Scientist: The target is a DUF1827 family protein from Lapidilactobacillus: MRLFDVTNNFRDLVHHQLAGTDANLVKVYSLGNVTVLHTKAPTHEEILLKSDHRNIRDDEVNFVVESLTHLNSDQLEVIHGHHLAEVSINLPIAQ

The starting minibinder is: SDAIYELYEKAKEVARERLGKINEKLLEKVLDMLDELMDYFEENPEAEEEVMQEMRVTLILITS

The two are predicted to dock like this:
Amino acid sequence: MRLFDVTNNFRDLVHHQLAGTDANLVKVYSLGNVTVLHTKAPTHEEILLKSDHRNIRDDEVNFVVESLTHLNSDQLEVIHGHHLAEVSINLPIAQ
Amino acid sequence: SDAIYELYEKAKEVARERLGKINEKLLEKVLDMLDELMDYFEENPEAEEEVMQEMRVTLILITS
Repeated sequence: MRLFDVTNNFRDLVHHQLAGTDANLVKVYSLGNVTVLHTKAPTHEEILLKSDHRNIRDDEVNFVVESLTHLNSDQLEVIHGHHLAEVSINLPIAQ
Repeated sequence: SDAIYELYEKAKEVARERLGKINEKLLEKVLDMLDELMDYFEENPEAEEEVMQEMRVTLILITS
């Protein structure tokens, strides 16, 4: 599997869709039939995997998480929904 | 295969539906992007999968 960075092609479209939120675009990727949207807000980052026709596989989530964050998906909360998976990455609190 | 032409027409239909009442400048930009993708496919048929994936990204982002 390979991520293709398509951010420059879609920056304006995503910026419009994020208007009115506290999230900013980090990157947009294509992974075969899956679109990956990486955004950042003041207290967390989000990675959204979405397809137009199927559920997201666990190996796709694992690959994207490792590629973008260098963390294992076991360290992060993953929420599966209809044709999507969402990963939230909170800033760690200093111990 | 008719799949790329169906995806192209679907993406334009959804773009008009979702963007047409909100932001006409963004709608024009999205339709131009889709037309450029179709033109690229017609000149480069071997890139069908790559082109369809960019059309899918467009469709997914406008419906999010």

Colleague: Every structure and effect here comes from computational prediction of the interface, not from measurement.

Scientist: What does L61Y, in the binder's third helix, do?

Colleague: It greatly underperforms the starting design, our template, in silico. L61 rests against target F10, L13 and V14 and makes a backbone hydrogen bond to target Q17. With tyrosine, the binder cannot be placed reliably, perhaps because the ring is too bulky for this hydrophobic patch.

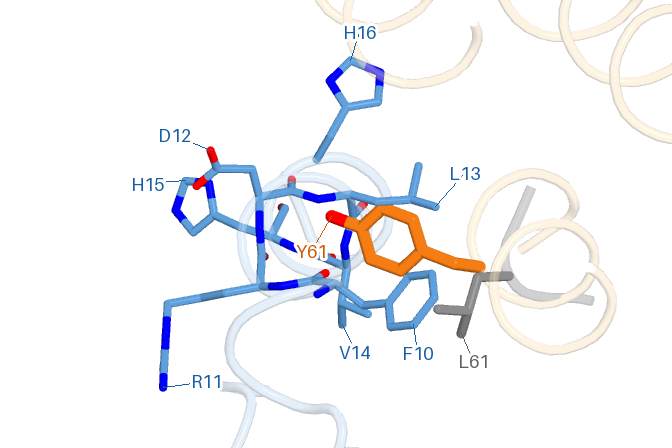
L61Y overlaid on the template's pose near target F10, L13 and V14, with the old side chain gray, the new one orange and target residues blue. Dashes in these pictures mark polar contacts in a single prediction; the text counts only contacts that most of the models share.

Scientist: And L59F, in the same helix?

Colleague: This design underperforms in silico. L59 only grazes target D52, yet phenylalanine leaves the binding pose uncertain. So slight a contact doesn't explain the drop.

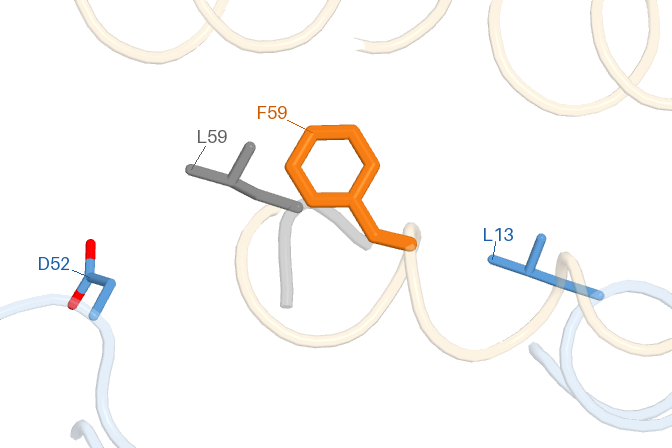
L59F overlaid on the template's pose, with target L13 and D52.

Scientist: What about E54L, earlier in that helix?

Colleague: It outperforms the template in silico by a wide margin and replaces it. Glutamate merely brushes target N9 and F10, whereas leucine settles against both and reaches target V6. A nonpolar side chain probably covers this largely hydrophobic surface without the cost of burying a charge.

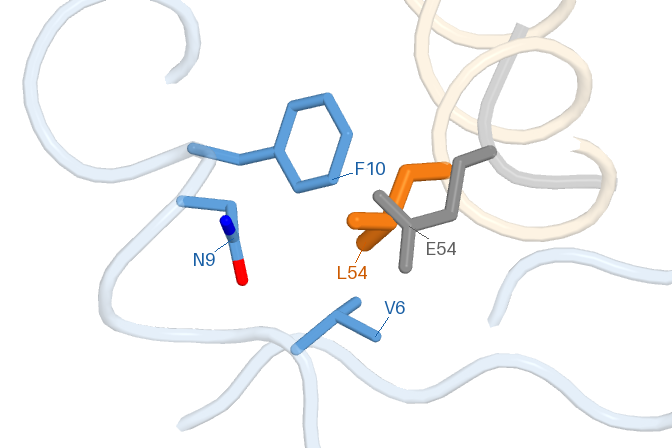
E54L beside target V6, N9 and F10.

Scientist: How does N23Y+T63D fare?

Colleague: It roughly matches the template in silico and isn't kept. In a binder loop, N23 lies against target H16 and hydrogen bonds to it, while tyrosine hardly reaches it. Binder position 63 keeps its hydrogen bond to target K50, which uses the backbone and so needs no particular side chain.

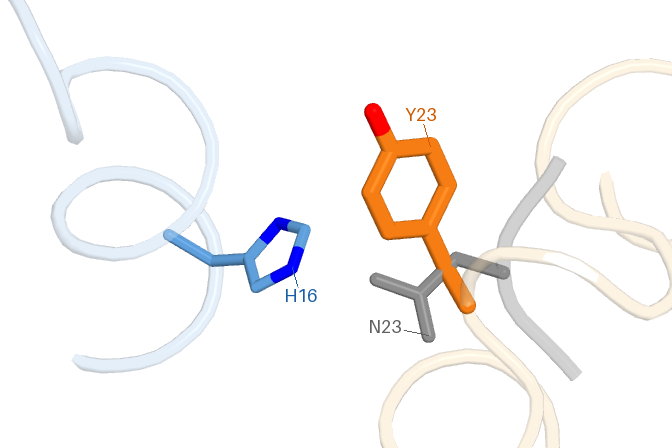
N23Y beside target H16.

Scientist: Does D39R, in the second helix, change anything?

Colleague: Performance in silico is about the same, so the template stays. Neither side chain makes lasting contact with the target, which may be why reversing the charge matters little.

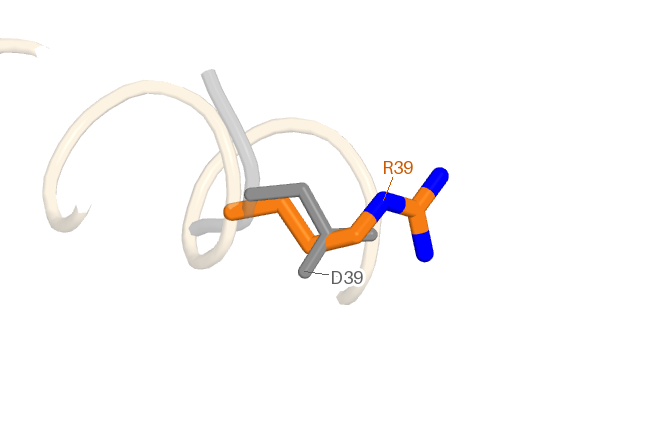
D39R, with no target residue close enough to draw.

Scientist: What happens with L59Y+I60T?

Colleague: The pair outperforms in silico and joins E54L in the template. Tyrosine lies against target D52, which leucine only skimmed. The smaller, more polar threonine keeps isoleucine's contacts with target T35 and K50 but gives up S51 and D52. Elsewhere, binder L19 and I22 now meet target H16, and binder L26 meets target D12. Hydroxyl groups may suit the polar surface around target K50 and D52, though neither substitution can be credited alone.

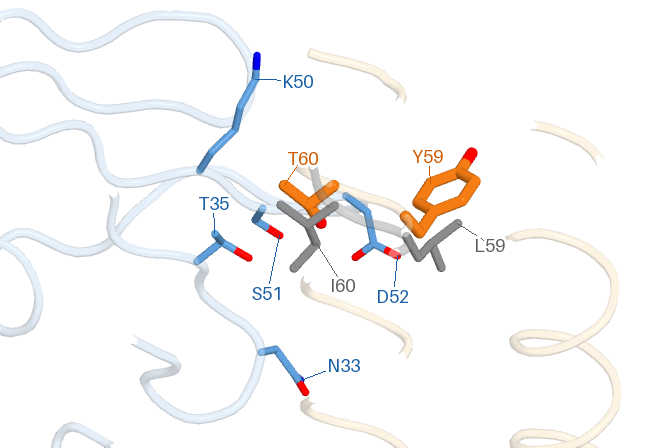
L59Y+I60T near target T35, K50, S51 and D52.

Scientist: And V57F, in the third helix?

Colleague: In silico, it underperforms badly. Valine touches target F10. Phenylalanine touches target T35 too, but the binder shifts. Its second helix gains contacts with target N9, D12 and L13, while target H16 loses its packing with binder L19 and I22 and its hydrogen bond with binder N23. The ring seems to need more room than the original pose allows.

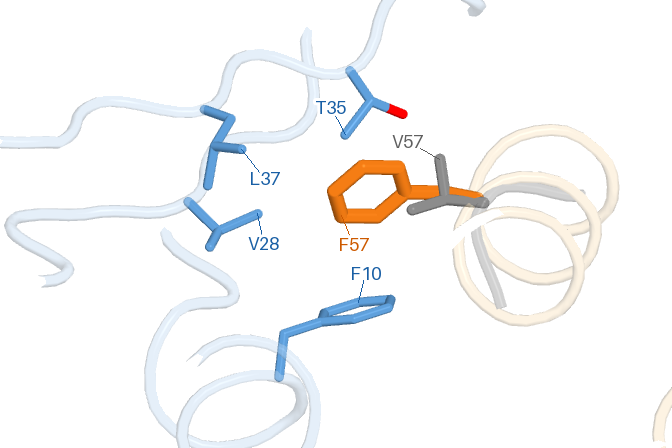
V57F near target F10, V28, T35 and L37, with the old binder overlaid on the new pose.

Scientist: What does L54F give?

Colleague: A design about level with the template in silico, so leucine stays. Phenylalanine keeps the contacts with target V6 and F10 and adds N9, which leucine no longer reaches in this template. However, binder I22 leaves target H16 and binder S64 leaves target K50, so gains and losses may cancel.

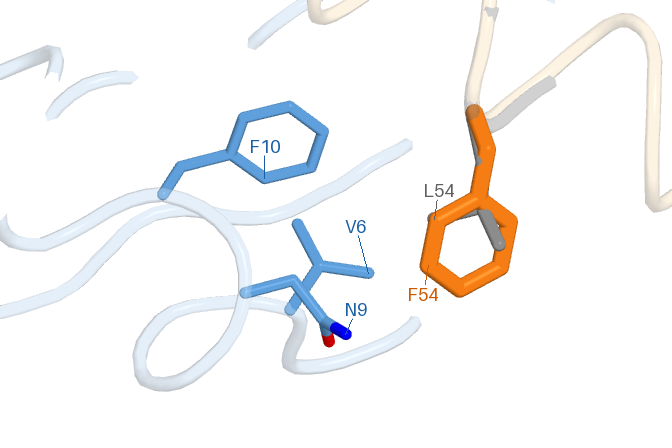
L54F beside target V6, N9 and F10.

Scientist: How about Y59H?

Colleague: It performs comparably in silico and isn't carried forward. Histidine sits against target D52 as tyrosine does and adds a hydrogen bond to it. That bond may bring little because water competes for the same groups.

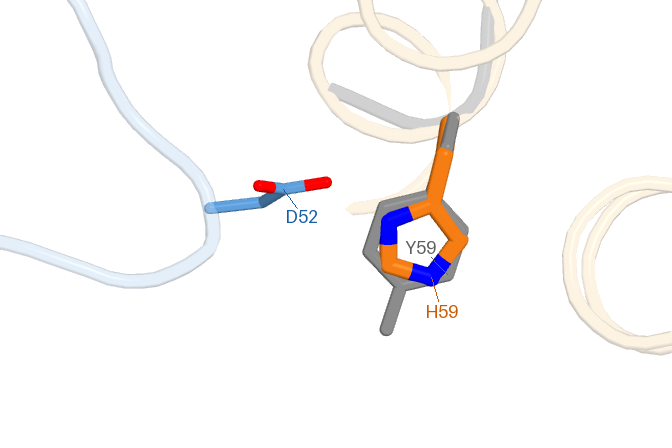
Y59H beside target D52.

Scientist: What comes of L26G+L61Q?

Colleague: It underperforms severely in silico, and no dependable pose emerges. In the template, L26 on the second helix contacts target D12, L13 and H16, while L61 contacts target F10, L13, V14 and T35. Glycine removes a side chain and can loosen a helix, and glutamine brings a polar amide to a hydrophobic patch. Either or both could be responsible.

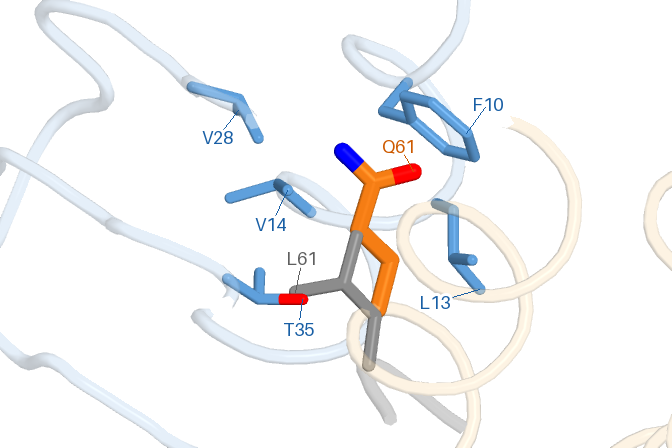
L61Q overlaid on the template's pose near target F10, L13, V14 and T35.

Scientist: And L54I?

Colleague: Isoleucine outperforms leucine in silico, making this the template. It keeps target F10 and trades target V6 for F4 and N9. Binder Q53 gains contact with target F4 and a hydrogen bond to target S30, and binder M33 reaches target N9. Some packing lapses: binder L19 with target H16, binder Q53 with target G32, and binder L61 with target V14. Branching nearer the backbone may seat the helix better.

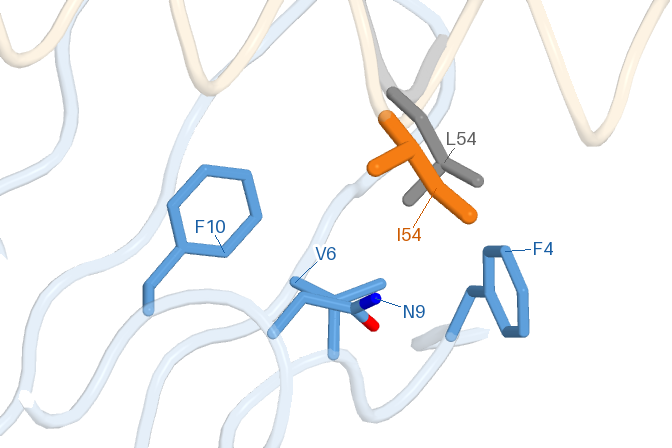
L54I among target F4, V6, N9 and F10.

Scientist: What is the effect of L26A?

Colleague: The design underperforms sharply in silico. Leucine spans target D12, L13 and H16, whereas alanine holds no steady contact, and binder Q53 loses its hydrogen bond to target S30. Since alanine favors helices, lost packing is the likelier cause than a weakened helix.

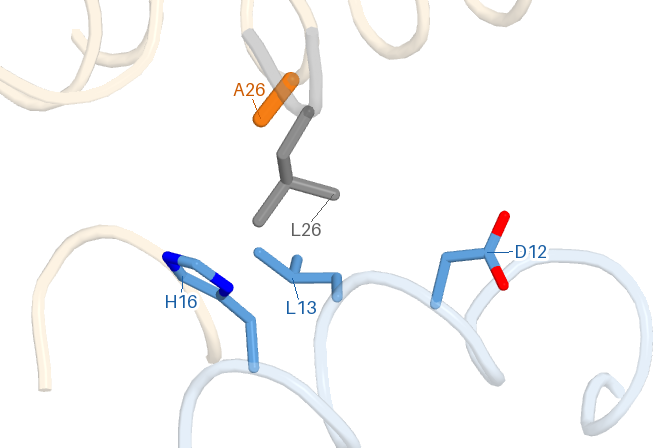
L26A opposite target D12, L13 and H16.

Scientist: And K29Y, one turn along?

Colleague: It underperforms by a large margin in silico. Lysine forms a salt bridge with target D12, while tyrosine hydrogen bonds to the backbone of target N9. Binder R56 gains a hydrogen bond to target N33, but binder N23 and Q53 lose theirs to target H16 and S30. A neutral ring apparently cannot replace the charge pair.

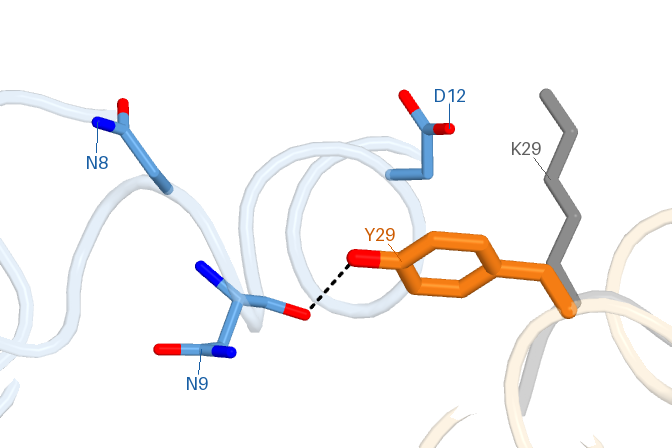
K29Y near target N8, N9 and D12.

Scientist: How does K29R+L61S compare?

Colleague: It heavily underperforms the template in silico, with no trustworthy pose. Arginine could in principle still pair with target D12, whereas serine is too small and polar to cover target F10, L13 and T35 as leucine does. That makes L61S the stronger suspect, although this design doesn't separate the two.

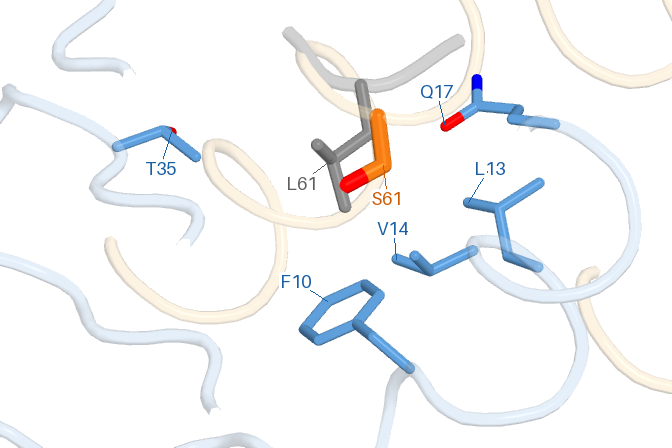
L61S overlaid on the template's pose near target F10, L13, Q17 and T35.

Scientist: What about Q53H+L61F?

Colleague: This pair also underperforms greatly in silico, and its placement is uncertain. Binder Q53 lies against target F4 and S30 and hydrogen bonds to S30 and the backbone of target G32. Histidine may miss those bonds, and phenylalanine may crowd leucine's place beside target F10 and L13. Their separate effects are unknown.

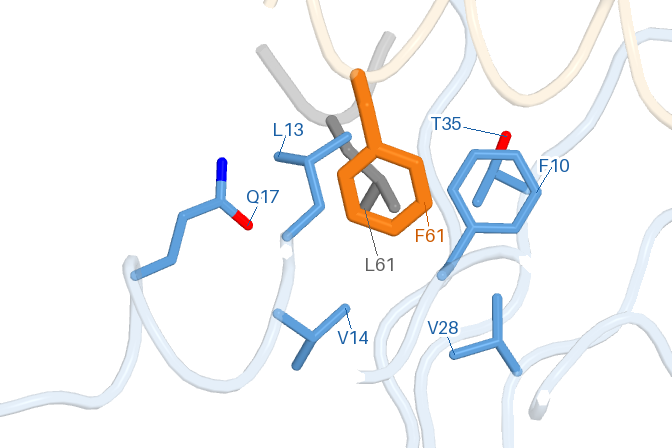
L61F among target F10, L13, V14 and T35.

Scientist: What does R56N do in the third helix?

Colleague: It is on a par with the template in silico, so arginine remains. Arginine leans on target N33, while asparagine hydrogen bonds to that residue's backbone, and binder T60 gains a hydrogen bond to target D52. This target loop seems to accept either polar partner.

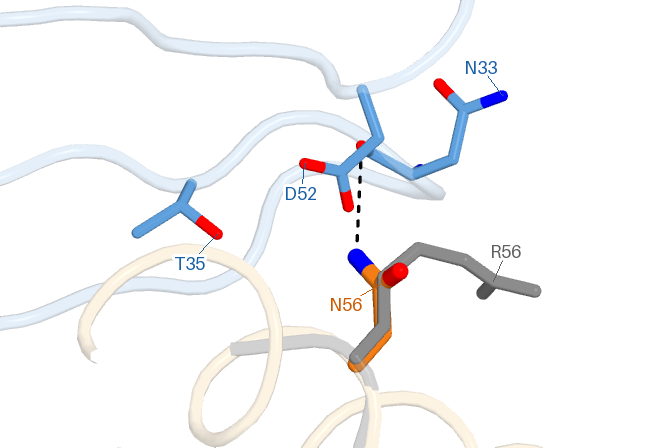
R56N near target N33, T35 and D52.

Scientist: And N23Q, in the binder loop?

Colleague: Glutamine strongly underperforms asparagine in silico. Both touch target H16 and hydrogen bond to it. Binder Q53 loses its hydrogen bond to target S30, while binder R56 gains one to target N33. The contacts don't readily explain so large a drop, especially as tyrosine is tolerated here in N23Y+T63D.

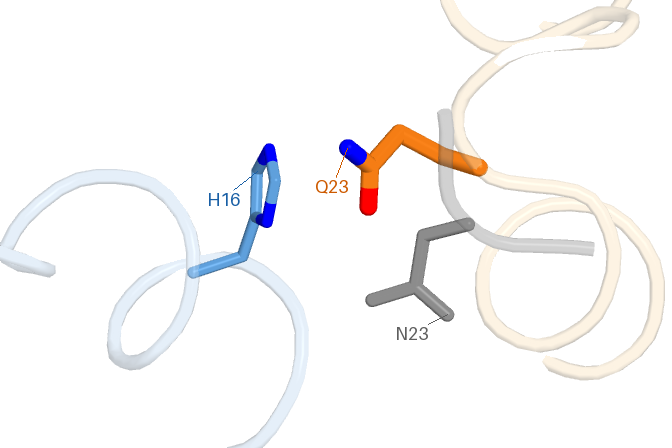
N23Q beside target H16.

Scientist: Which design is best overall?

Colleague: The one carrying E54I+L59Y+I60T, which far outperforms the start in silico and has a confidently predicted interface: SDAIYELYEKAKEVARERLGKINEKLLEKVLDMLDELMDYFEENPEAEEEVMQIMRVTYTLITS

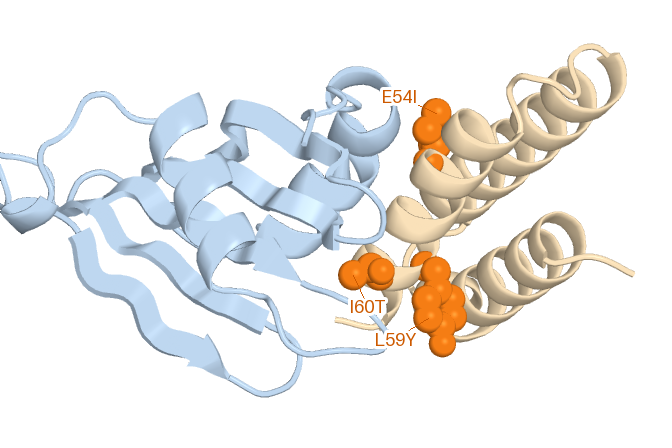
The final complex, with the target pale blue, the binder pale orange and the side chains of E54I+L59Y+I60T as orange spheres.

Scientist: So what does this target want from a binder?

Colleague: The predictions favor aliphatic side chains over the target's hydrophobic surface around F4, F10 and L13: isoleucine at binder position 54, valine at 57, and leucine at 26 and 61. Around that core they favor polar partners, with binder K29 at target D12, binder N23 at target H16, and binder Q53 at target S30 and G32. Binder Y59 and T60 are favored as a pair near target K50 and D52, with histidine tolerated at 59 and asparagine at 56.

They argue against glutamate at binder position 54, phenylalanine at 57 or 59, a small residue at 26, tyrosine at 29 and glutamine at 23. Binder L61 is best left alone, since every design replacing it greatly underperforms in silico, although only L61Y isolates that position.